The starting design is a 116-residue nanobody that lies against a largely helical stretch of its target, a 5-bromo-4-chloroindolyl phosphate hydrolysis family protein from Bacillales. All structures and effects on binding described here come from computational prediction, not laboratory measurement.

Target sequence: DYRYVQSQLHHAHTKIRTILKSFINIRSIKDFRQVNDIYRISRSIHTSIKQRPAMFFKVESFFYSHLDNALNLVDSYTRLARMPRKSQDEKLKLEQTRITLDEIKRTLIAGLKRLNEEDYERLDVEIELNRLEQQRRHNN

Starting nanobody: QVQLQESGGGLVQAGGSLRLSCVASGRTSGLDVFVWFRQAPGKERKFVAAIFRGETDYAESVKGRFTISRDNAKNTVHLQMNSLKPEDTAVYYCHSIDVEEEEEYWGKGTQVTVSS

Modelled complex:
Amino acid sequence: DYRYVQSQLHHAHTKIRTILKSFINIRSIKDFRQVNDIYRISRSIHTSIKQRPAMFFKVESFFYSHLDNALNLVDSYTRLARMPRKSQDEKLKLEQTRITLDEIKRTLIAGLKRLNEEDYERLDVEIELNRLEQQRRHNN
Amino acid sequence: QVQLQESGGGLVQAGGSLRLSCVASGRTSGLDVFVWFRQAPGKERKFVAAIFRGETDYAESVKGRFTISRDNAKNTVHLQMNSLKPEDTAVYYCHSIDVEEEEEYWGKGTQVTVSS
């Protein structure tokens, strides 16, 4: 279990570094923003699981499929987007891919929110326990 | 290796202006992009503005009020912040990526506080 999560973290780290390599193909601020968002969200999920491996089950799909989908589409999109003299069909395909990248970004954001949701739940419990302890001391 | 240093933060009344600077030092020749992020207490870092090879982009919340610019001769990026609002209160971070070295860089941040 621990070894499995550590293996997944290792593979994800390599894939995230590969997304960073795709920046060499970026030629516009719009594309930079989209890829950088995907990169940073992926880094945040990875860091969260590295710090708290027990939460892996909340974002298993990130490690199994979403990161791979993101990596492959980012690489393909950035390579095609930089090519000169694109046909109308190629321009249409790029826009469709861009829409898909936005969908993947939303999926990644949802994963990150699930991790933060757990933190809020723990904080709420800790606040209530502290309130109850202070009430106990006051009544004694 | 690159070092980024922000300056120009401070306390200002709502409606006022501040000009942030980010000076890049070291091997800066590979830096094609500079990004400003900000982080309010208890919140995640959020995109503010970017400049990439002369093109600029802004978060919707700052469009028309903030202007990013770059002085290549001085390896400095500026963020002119006008019509400041209390919700602009945050630590502002300068960020860049050197694609050929596969490195990303962050400054230590500069505090901006906008009082009502």
């Amino acid at each position: 279990d621990y070894r499995y999560v550590q293996s997944q973290l290792h593979h994800a780290h390599t894939k995230i570094r590969t997304i960073l390599k795709s920046f060499i193909n970026i030629r516009s601020i719009k594309d930079f923003r989209q890829v950088n968002d995907i990169y940073r969200i992926s880094r945040s999920i990875h860091t969260s699981i590295k710090q708290r491996p027990a939460m892996f089950f909340k974002v298993e799909s990130f490690f199994y499929s979403h990161l791979d989908n993101a990596l492959n589409l980012v690489d393909s999109y950035t390579r095609l987007a930089r090519m000169p003299r694109k046909s109308q069909d190629e321009k249409l395909k790029l826009e469709q891919t861009r829409i898909t990248l936005d969908e993947i970004k939303r999926t990644l954001i949802a994963g990150l929110k699930r991790l933060n949701e757990e933190d809020y739940e723990r904080l709420d419990v800790e606040i209530e326990l502290n309130r109850l302890e202070q009430q106990r001391r006051h009544n004694n | 290796q690159v070092q980024l240093q922000e300056s120009g933060g401070g306390l200002v009344q709502a409606g006022g202006s501040l000009r942030l600077s980010c000076v890049a030092s070291g091997r800066t020749s590979g830096l094609d992009v500079f990004v400003w992020f900000r982080q309010a207490p208890g919140k995640e870092r959020k995109f503010v503005a970017a400049i990439f090879r002369g093109e600029t982009d802004y978060a919707e919340s700052v469009k028309g009020r903030f202007t990013i610019s770059r002085d290549n001769a001085k390896n400095t990026v500026h963020l002119q912040m006008n019509s400041l609002k209390p919700e602009d209160t945050a630590v502002y971070y300068c960020h860049s990526i050197d694609v050929e070295e596969e490195e990303e860089y962050w400054g230590k941040g500069t505090q901006v506080t906008v009082s009502s």

Numbering runs sequentially along each chain and follows no antibody scheme. The middle of the interface is hydrophobic: CDR1 residues Val33 and Val35 meet target Phe32, while CDR3 residues Ile97 and Val99 cover target Leu20, Phe23 and Ile24. In CDR2, Phe52 lies along target residues Ile26 to Ile29, Arg53 sits near the similarly charged target Arg27, Glu55 hydrogen-bonds to the backbone of target Ile29, and Asp57 forms a salt bridge with target Arg33.

Around this, framework residues Phe37 and Phe47 rest against target Arg40 and Arg33, respectively. Binder Glu102 pairs with target Arg17, and binder Glu104 engages target Tyr39 and Arg43. This design is the first baseline, meaning the best design so far, on which each variant is built and against which it is judged.

The predicted effect of Val99Trp with Glu104Met is weaker engagement than the baseline. Tryptophan keeps the contact with target Phe23 but loses Ile24. Methionine still touches target Tyr39, but without a carboxylate it gives up both the hydrogen bond there and the salt bridge to target Arg43. Either edit could be responsible, and neither is kept.

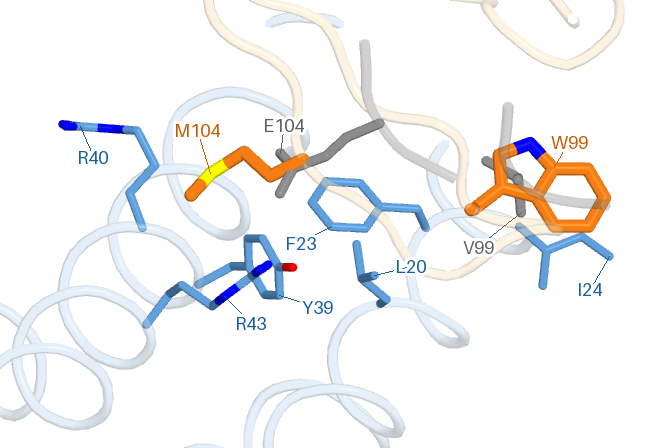
Val99Trp and Glu104Met near target Phe23, Ile24, Tyr39 and Arg43, with old side chains gray, new ones orange and target residues blue. These views use one predicted model apiece and draw its polar contacts as dashes; the text goes by what most predictions agree on, which may be fewer bonds.

Given Val33Ile and Glu104Tyr, the variant is expected to fall short of the baseline. Isoleucine meets target Phe32 as valine does. Tyrosine stays against target Tyr39 and finds a hydrogen bond to Asn36, but this may not repay the loss of glutamate's polar links to target Tyr39 and Arg43.

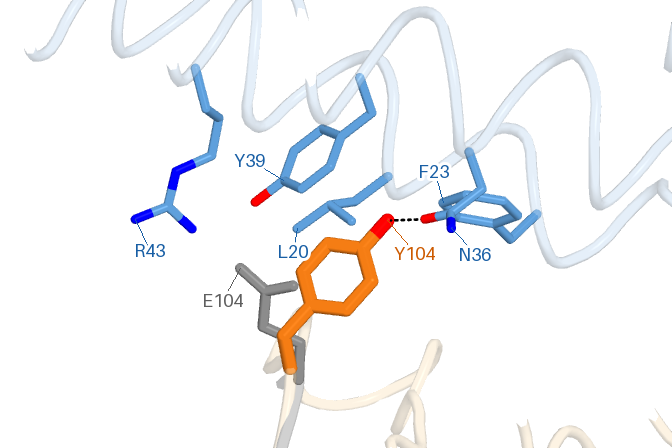
Glu104Tyr among target Asn36, Tyr39 and Arg43.

Arg53Trp with Ile97Leu brings a large loss in predicted affinity. The variant cannot be placed reliably on the target, so its contacts are unknown. Removing a positive charge near target Arg27 looks reasonable, but a bulky indole there, or altered branching against target Leu20 and Phe23, might spoil the fit.

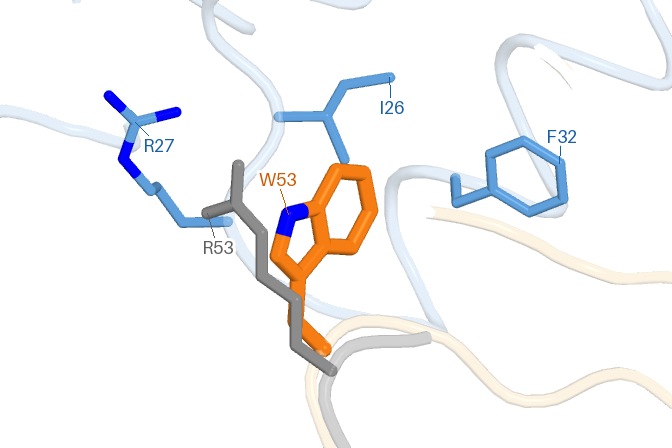
Arg53Trp near target Ile26, Arg27 and Phe32, with the variant laid onto the earlier design's pose.

The Ala50Ser variant is modelled to bind far less tightly than the baseline. Alanine only grazes target Ile29, yet with serine no dependable binding arrangement emerges. So faint a contact hardly explains the size of the drop, though burying a hydroxyl without a partner could be costly.

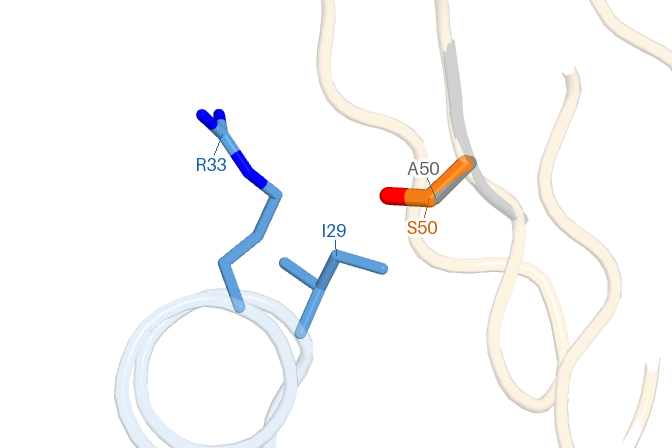
Ala50Ser beside target Ile29 and Arg33, with the variant superimposed on the earlier design's pose.

Should Asp57Val be made, recognition of the target is predicted to deteriorate sharply. Aspartate both touches target Ile29 and pairs with target Arg33. Valine cannot provide that charge pairing, a plausible reason why the nanobody's placement becomes uncertain.

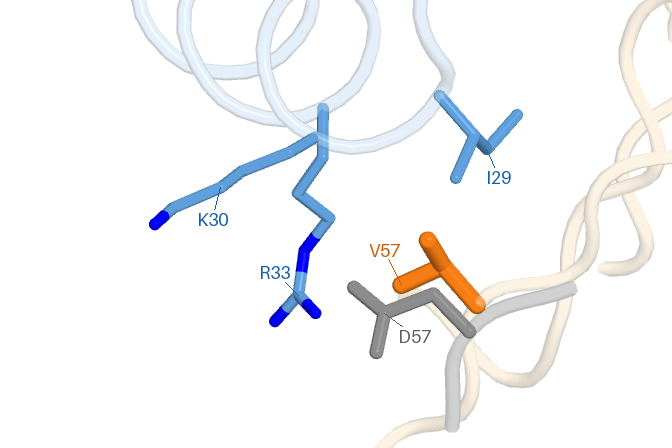
Asp57Val with target Ile29, Lys30 and Arg33.

Ile97Arg together with Val99Thr is expected to weaken the complex greatly. The original side chains cover the nonpolar patch of target Leu20, Phe23 and Ile24, and the variant has no trustworthy pose. A charge and a hydroxyl are probably poor partners for that surface, although their effects cannot be separated.

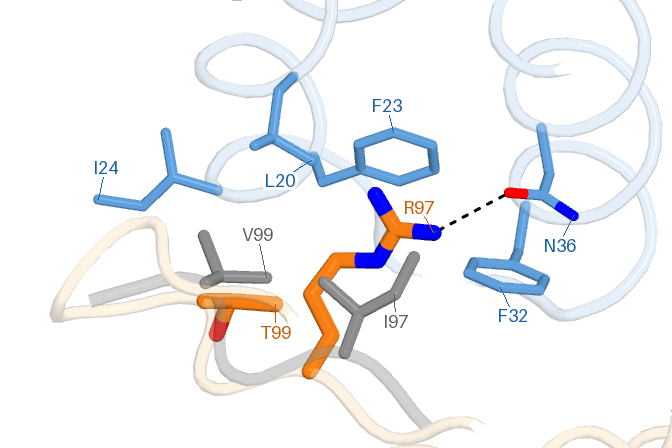
Ile97Arg and Val99Thr facing target Leu20, Phe23, Ile24 and Phe32.

For Asp57Gln with Glu104Asn, computed engagement is much reduced, and the starting design remains the baseline. Neutral amides replace the acids that pair with target Arg33 and Arg43, and the binding geometry is left unresolved. Lost charge pairing is a likely cause, consistent with Asp57Val.

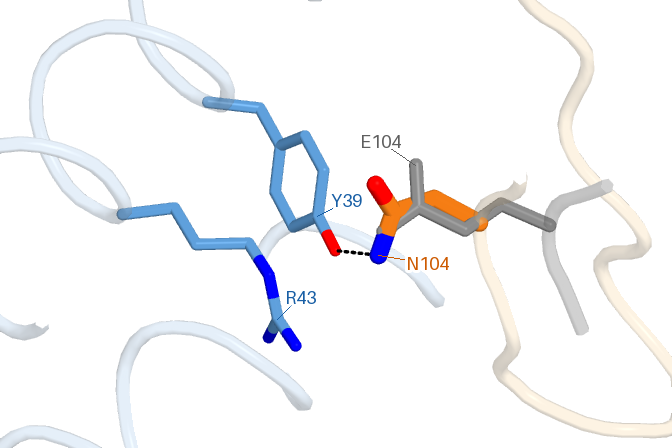
Glu104Asn beside target Tyr39 and Arg43.

With Arg53Lys and Ile97Val, the variant is expected to bind less well than the baseline. Lysine avoids the close approach to target Arg27 but makes no lasting contact, while the shorter valine keeps target Phe23 and trades Leu20 for Phe32. Elsewhere, binder His95 gains a hydrogen bond to target Asn36, and binder Glu102 loses its salt bridge to target Arg17. Thinner coverage of the hydrophobic patch may contribute.

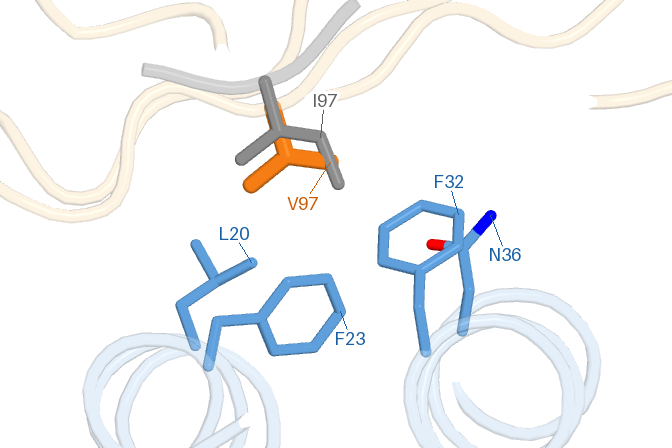
Ile97Val among target Leu20, Phe23, Phe32 and Asn36.

Phe52Leu yields a gain in predicted affinity and becomes the new baseline. Phenylalanine spans target Ile26 through Ile29, whereas leucine here touches only Ser28 and Ile29, and binder Ala50 now settles against target Ile29. The smaller side chain may let CDR2 seat more comfortably, so reaching more residues need not mean fitting better.

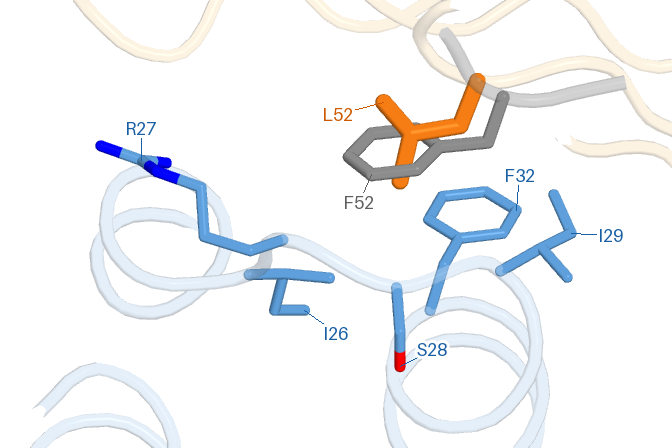
Phe52Leu along target Ile26, Arg27, Ser28 and Ile29.

The variant carrying Val35Met and Glu104Asp is predicted to bind less tightly than this baseline. Methionine keeps target Phe32 and extends to Asn36. Glu104, which in the current baseline also pairs with target Arg40, loses that bridge on shortening but retains target Tyr39 and Arg43. Binder Leu52 shifts from target Ser28 toward Phe32, and binder Glu103 picks up target Arg17. These mixed changes offer no clear cause.

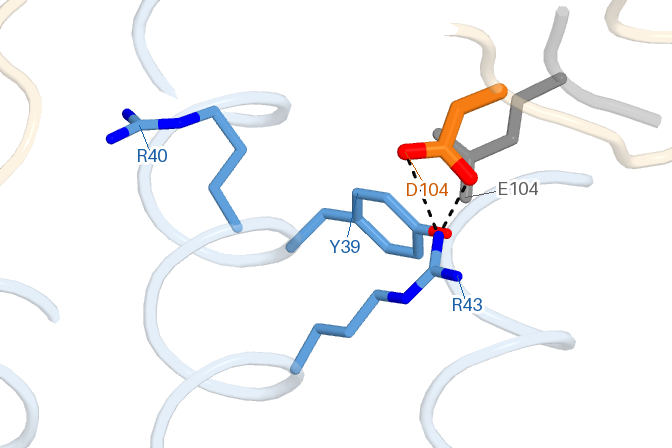
Glu104Asp with target Tyr39, Arg40 and Arg43.

If Val33Thr and Glu104Asp are made, recognition is expected to improve, and both are carried forward. Threonine, similar in shape to valine, stays on target Phe32, and aspartate again holds target Tyr39 and Arg43. Binder His95 hydrogen-bonds to target Asn36, binder Phe37 meets target Arg40, and binder Glu103 pairs with target Arg17 as its neighbour Glu102 gives up bridges to target Arg17 and Lys21. Since the preceding variant shares Glu104Asp, the contrast suggests that Met35 hurts, Thr33 helps, or both.

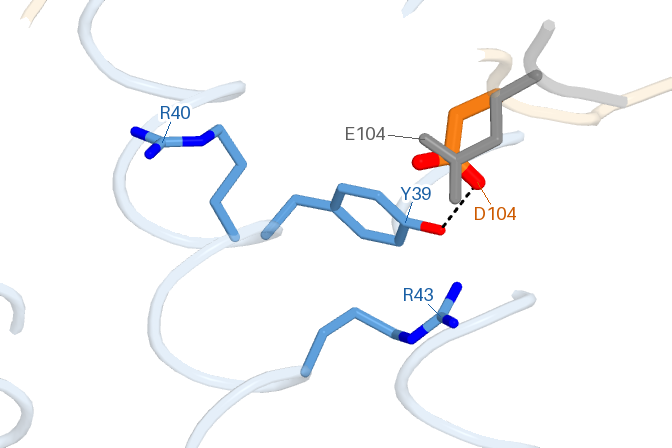
Glu104Asp in the Val33Thr variant, beside target Tyr39, Arg40 and Arg43.

Val99Pro with Glu100Arg is expected to strengthen the complex, and the pair joins the baseline. Proline keeps target Phe23 and Ile24 and adds Lys21, while arginine leans on target Ile24 where glutamate has no stable contact. Binder Glu102 regains its bridge to target Lys21, though binder Asp104 loses its bridge to target Arg43. Proline may stiffen CDR3 in a suitable shape, but the credit belongs to the pair.

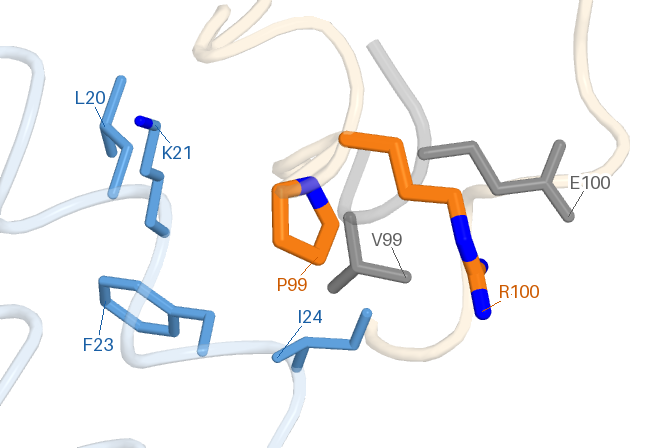
Val99Pro and Glu100Arg against target Leu20, Lys21, Phe23 and Ile24.

The modelled effect of Thr33Val with Asp104Tyr is reduced engagement. Valine still meets target Phe32. Tyrosine spreads over target Leu20, Asn36, Tyr39 and Arg40, hydrogen-bonding to Asn36 instead of Tyr39. Meanwhile binder Asp57, Ile97 and Pro99 lose their packing against target Arg33, Leu20 and Lys21, respectively, so the large ring may gain its contacts by displacing others.

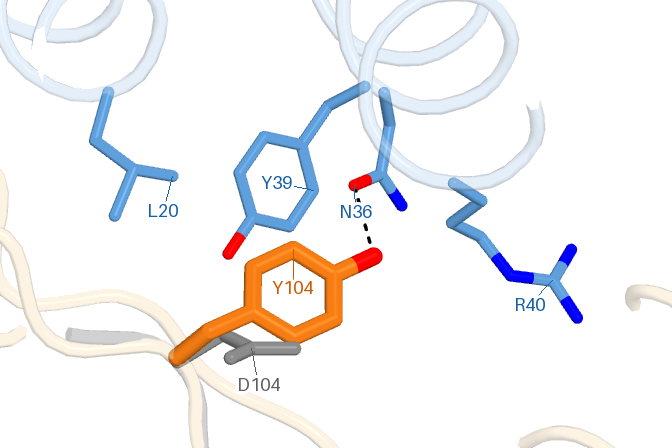
Asp104Tyr among target Leu20, Asn36, Tyr39 and Arg40, with the old binder laid onto the new pose.

Given Ile97Thr alone, binding is expected to fall below the baseline. Isoleucine by now reaches target Leu20, Phe23 and Phe32, and threonine lets go of Phe32, while binder Pro99 slips from target Lys21. A restored bridge from binder Asp104 to target Arg43 does not make up the difference. This isolated edit suggests that the patch prefers isoleucine's greater length and nonpolar character.

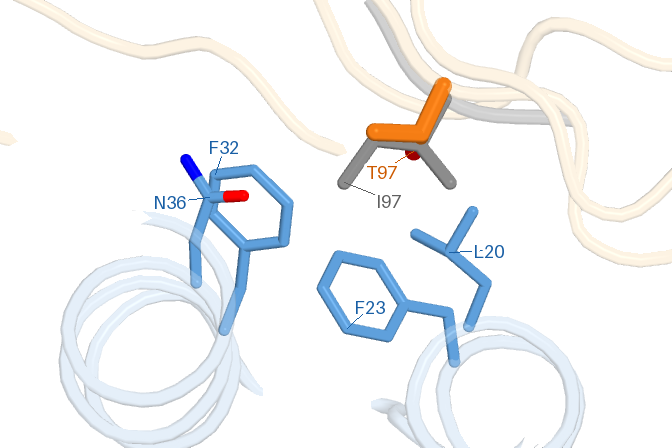
Ile97Thr facing target Leu20, Phe23 and Phe32.

Thr33Gly with Ala50Val leaves predicted affinity about level, so the baseline stands. Glycine all but abandons target Phe32, while valine extends alanine's contact with target Ile29 to Phe32 and Arg33. Binder Leu52 also reaches target Phe32, and binder Arg53 hydrogen-bonds to the backbone of target Ile26. Added contact from CDR2 may offset what CDR1 gives up.

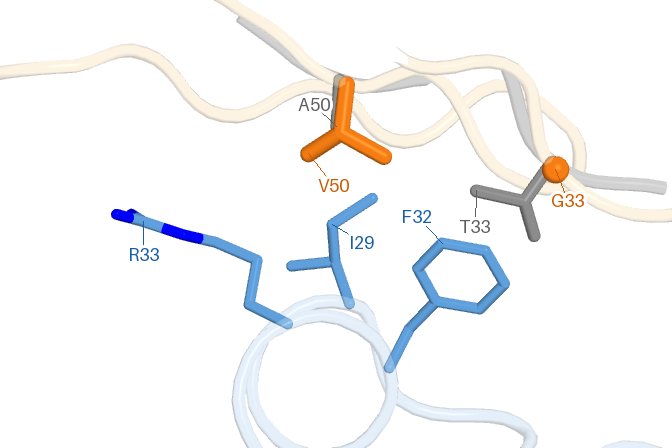
Ala50Val and Thr33Gly around target Ile29, Phe32 and Arg33.

With Asp57Val made on the present baseline, the nanobody is predicted to bind far less tightly. Aspartate lies against target Ile29 and Arg33 and bridges to the latter, and without it the pose is again unreliable. The gains made elsewhere apparently do not relieve the need for this acid.

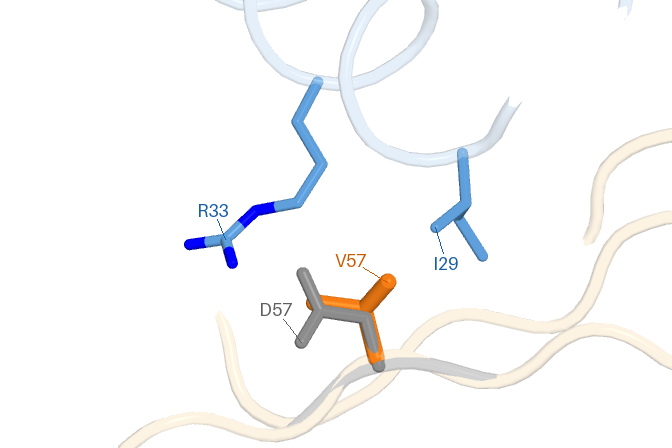
Asp57Val near target Ile29 and Arg33, with the variant overlaid on the earlier design's pose.

Should Arg100Ile be made, recognition is expected to continue essentially unaltered, and the edit is not adopted. Isoleucine only brushes target Ile24, where arginine rests against it, and binder Asp104 recovers its bridge to target Arg43. A positive charge at binder position 100 thus seems dispensable, hinting that the earlier gain owes more to proline or to removing glutamate.

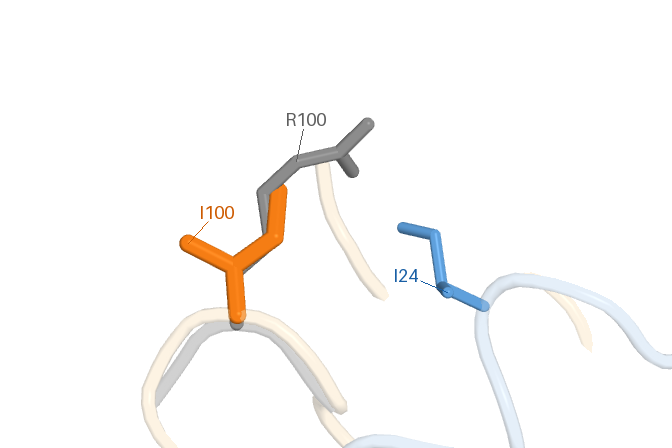
Arg100Ile next to target Ile24.

Leu52Tyr is expected to weaken the complex, so leucine stays. In this baseline leucine touches target Arg27, Ser28 and Ile29, and tyrosine loses Ser28. Taken with Phe52Leu, this suggests that the target's loop accommodates a compact aliphatic side chain better than an aromatic ring.

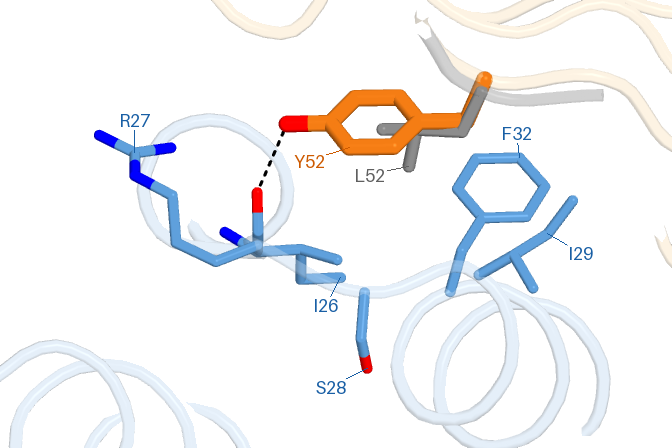
Leu52Tyr along target Arg27, Ser28 and Ile29.

The best design overall carries Val33Thr, Phe52Leu, Val99Pro, Glu100Arg and Glu104Asp. It is predicted to bind far better than the starting nanobody, and its interface is modelled with confidence.

Final nanobody: QVQLQESGGGLVQAGGSLRLSCVASGRTSGLDTFVWFRQAPGKERKFVAAILRGETDYAESVKGRFTISRDNAKNTVHLQMNSLKPEDTAVYYCHSIDPREEEDYWGKGTQVTVSS

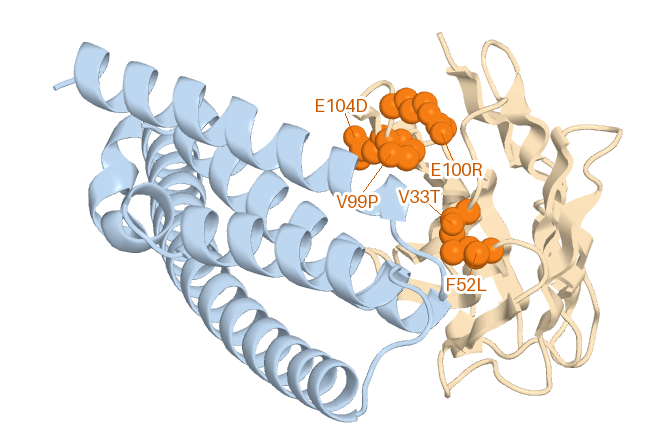
The whole final complex, with the target pale blue, the binder pale orange and side chains that differ from the start as orange spheres.

The predictions favor a binder that covers target Leu20, Phe23, Ile24, Ile29 and Phe32 with modestly sized, mostly nonpolar side chains. On the binder, that means isoleucine at 97 and leucine at 52, each supported by an isolated edit, along with valine at 35 and a small nonpolar residue at 50. Threonine at 33 and proline at 99 belong to the favored design, though each arrives with a partner edit, and position 100 accepts arginine or isoleucine.

Around that core, the predictions favor acids facing the target's basic residues, above all binder Asp57 against target Arg33. An acid at binder position 104 that hydrogen-bonds to target Tyr39 also appears preferred, although it is never changed alone and its bridge to target Arg43 comes and goes. Binder Glu55, His95, Glu102 and Glu103 supply further polar contacts, and framework Phe37, Phe47 and Trp106 lie against target arginines, but no edit tests them. The changes to avoid are removing the charge at binder position 57, putting polar side chains at 50 or 97, and placing an aromatic ring at 52. Bulky aromatics at 53, 99 and 104 also look unfavorable, with the caution that they appear only in paired edits.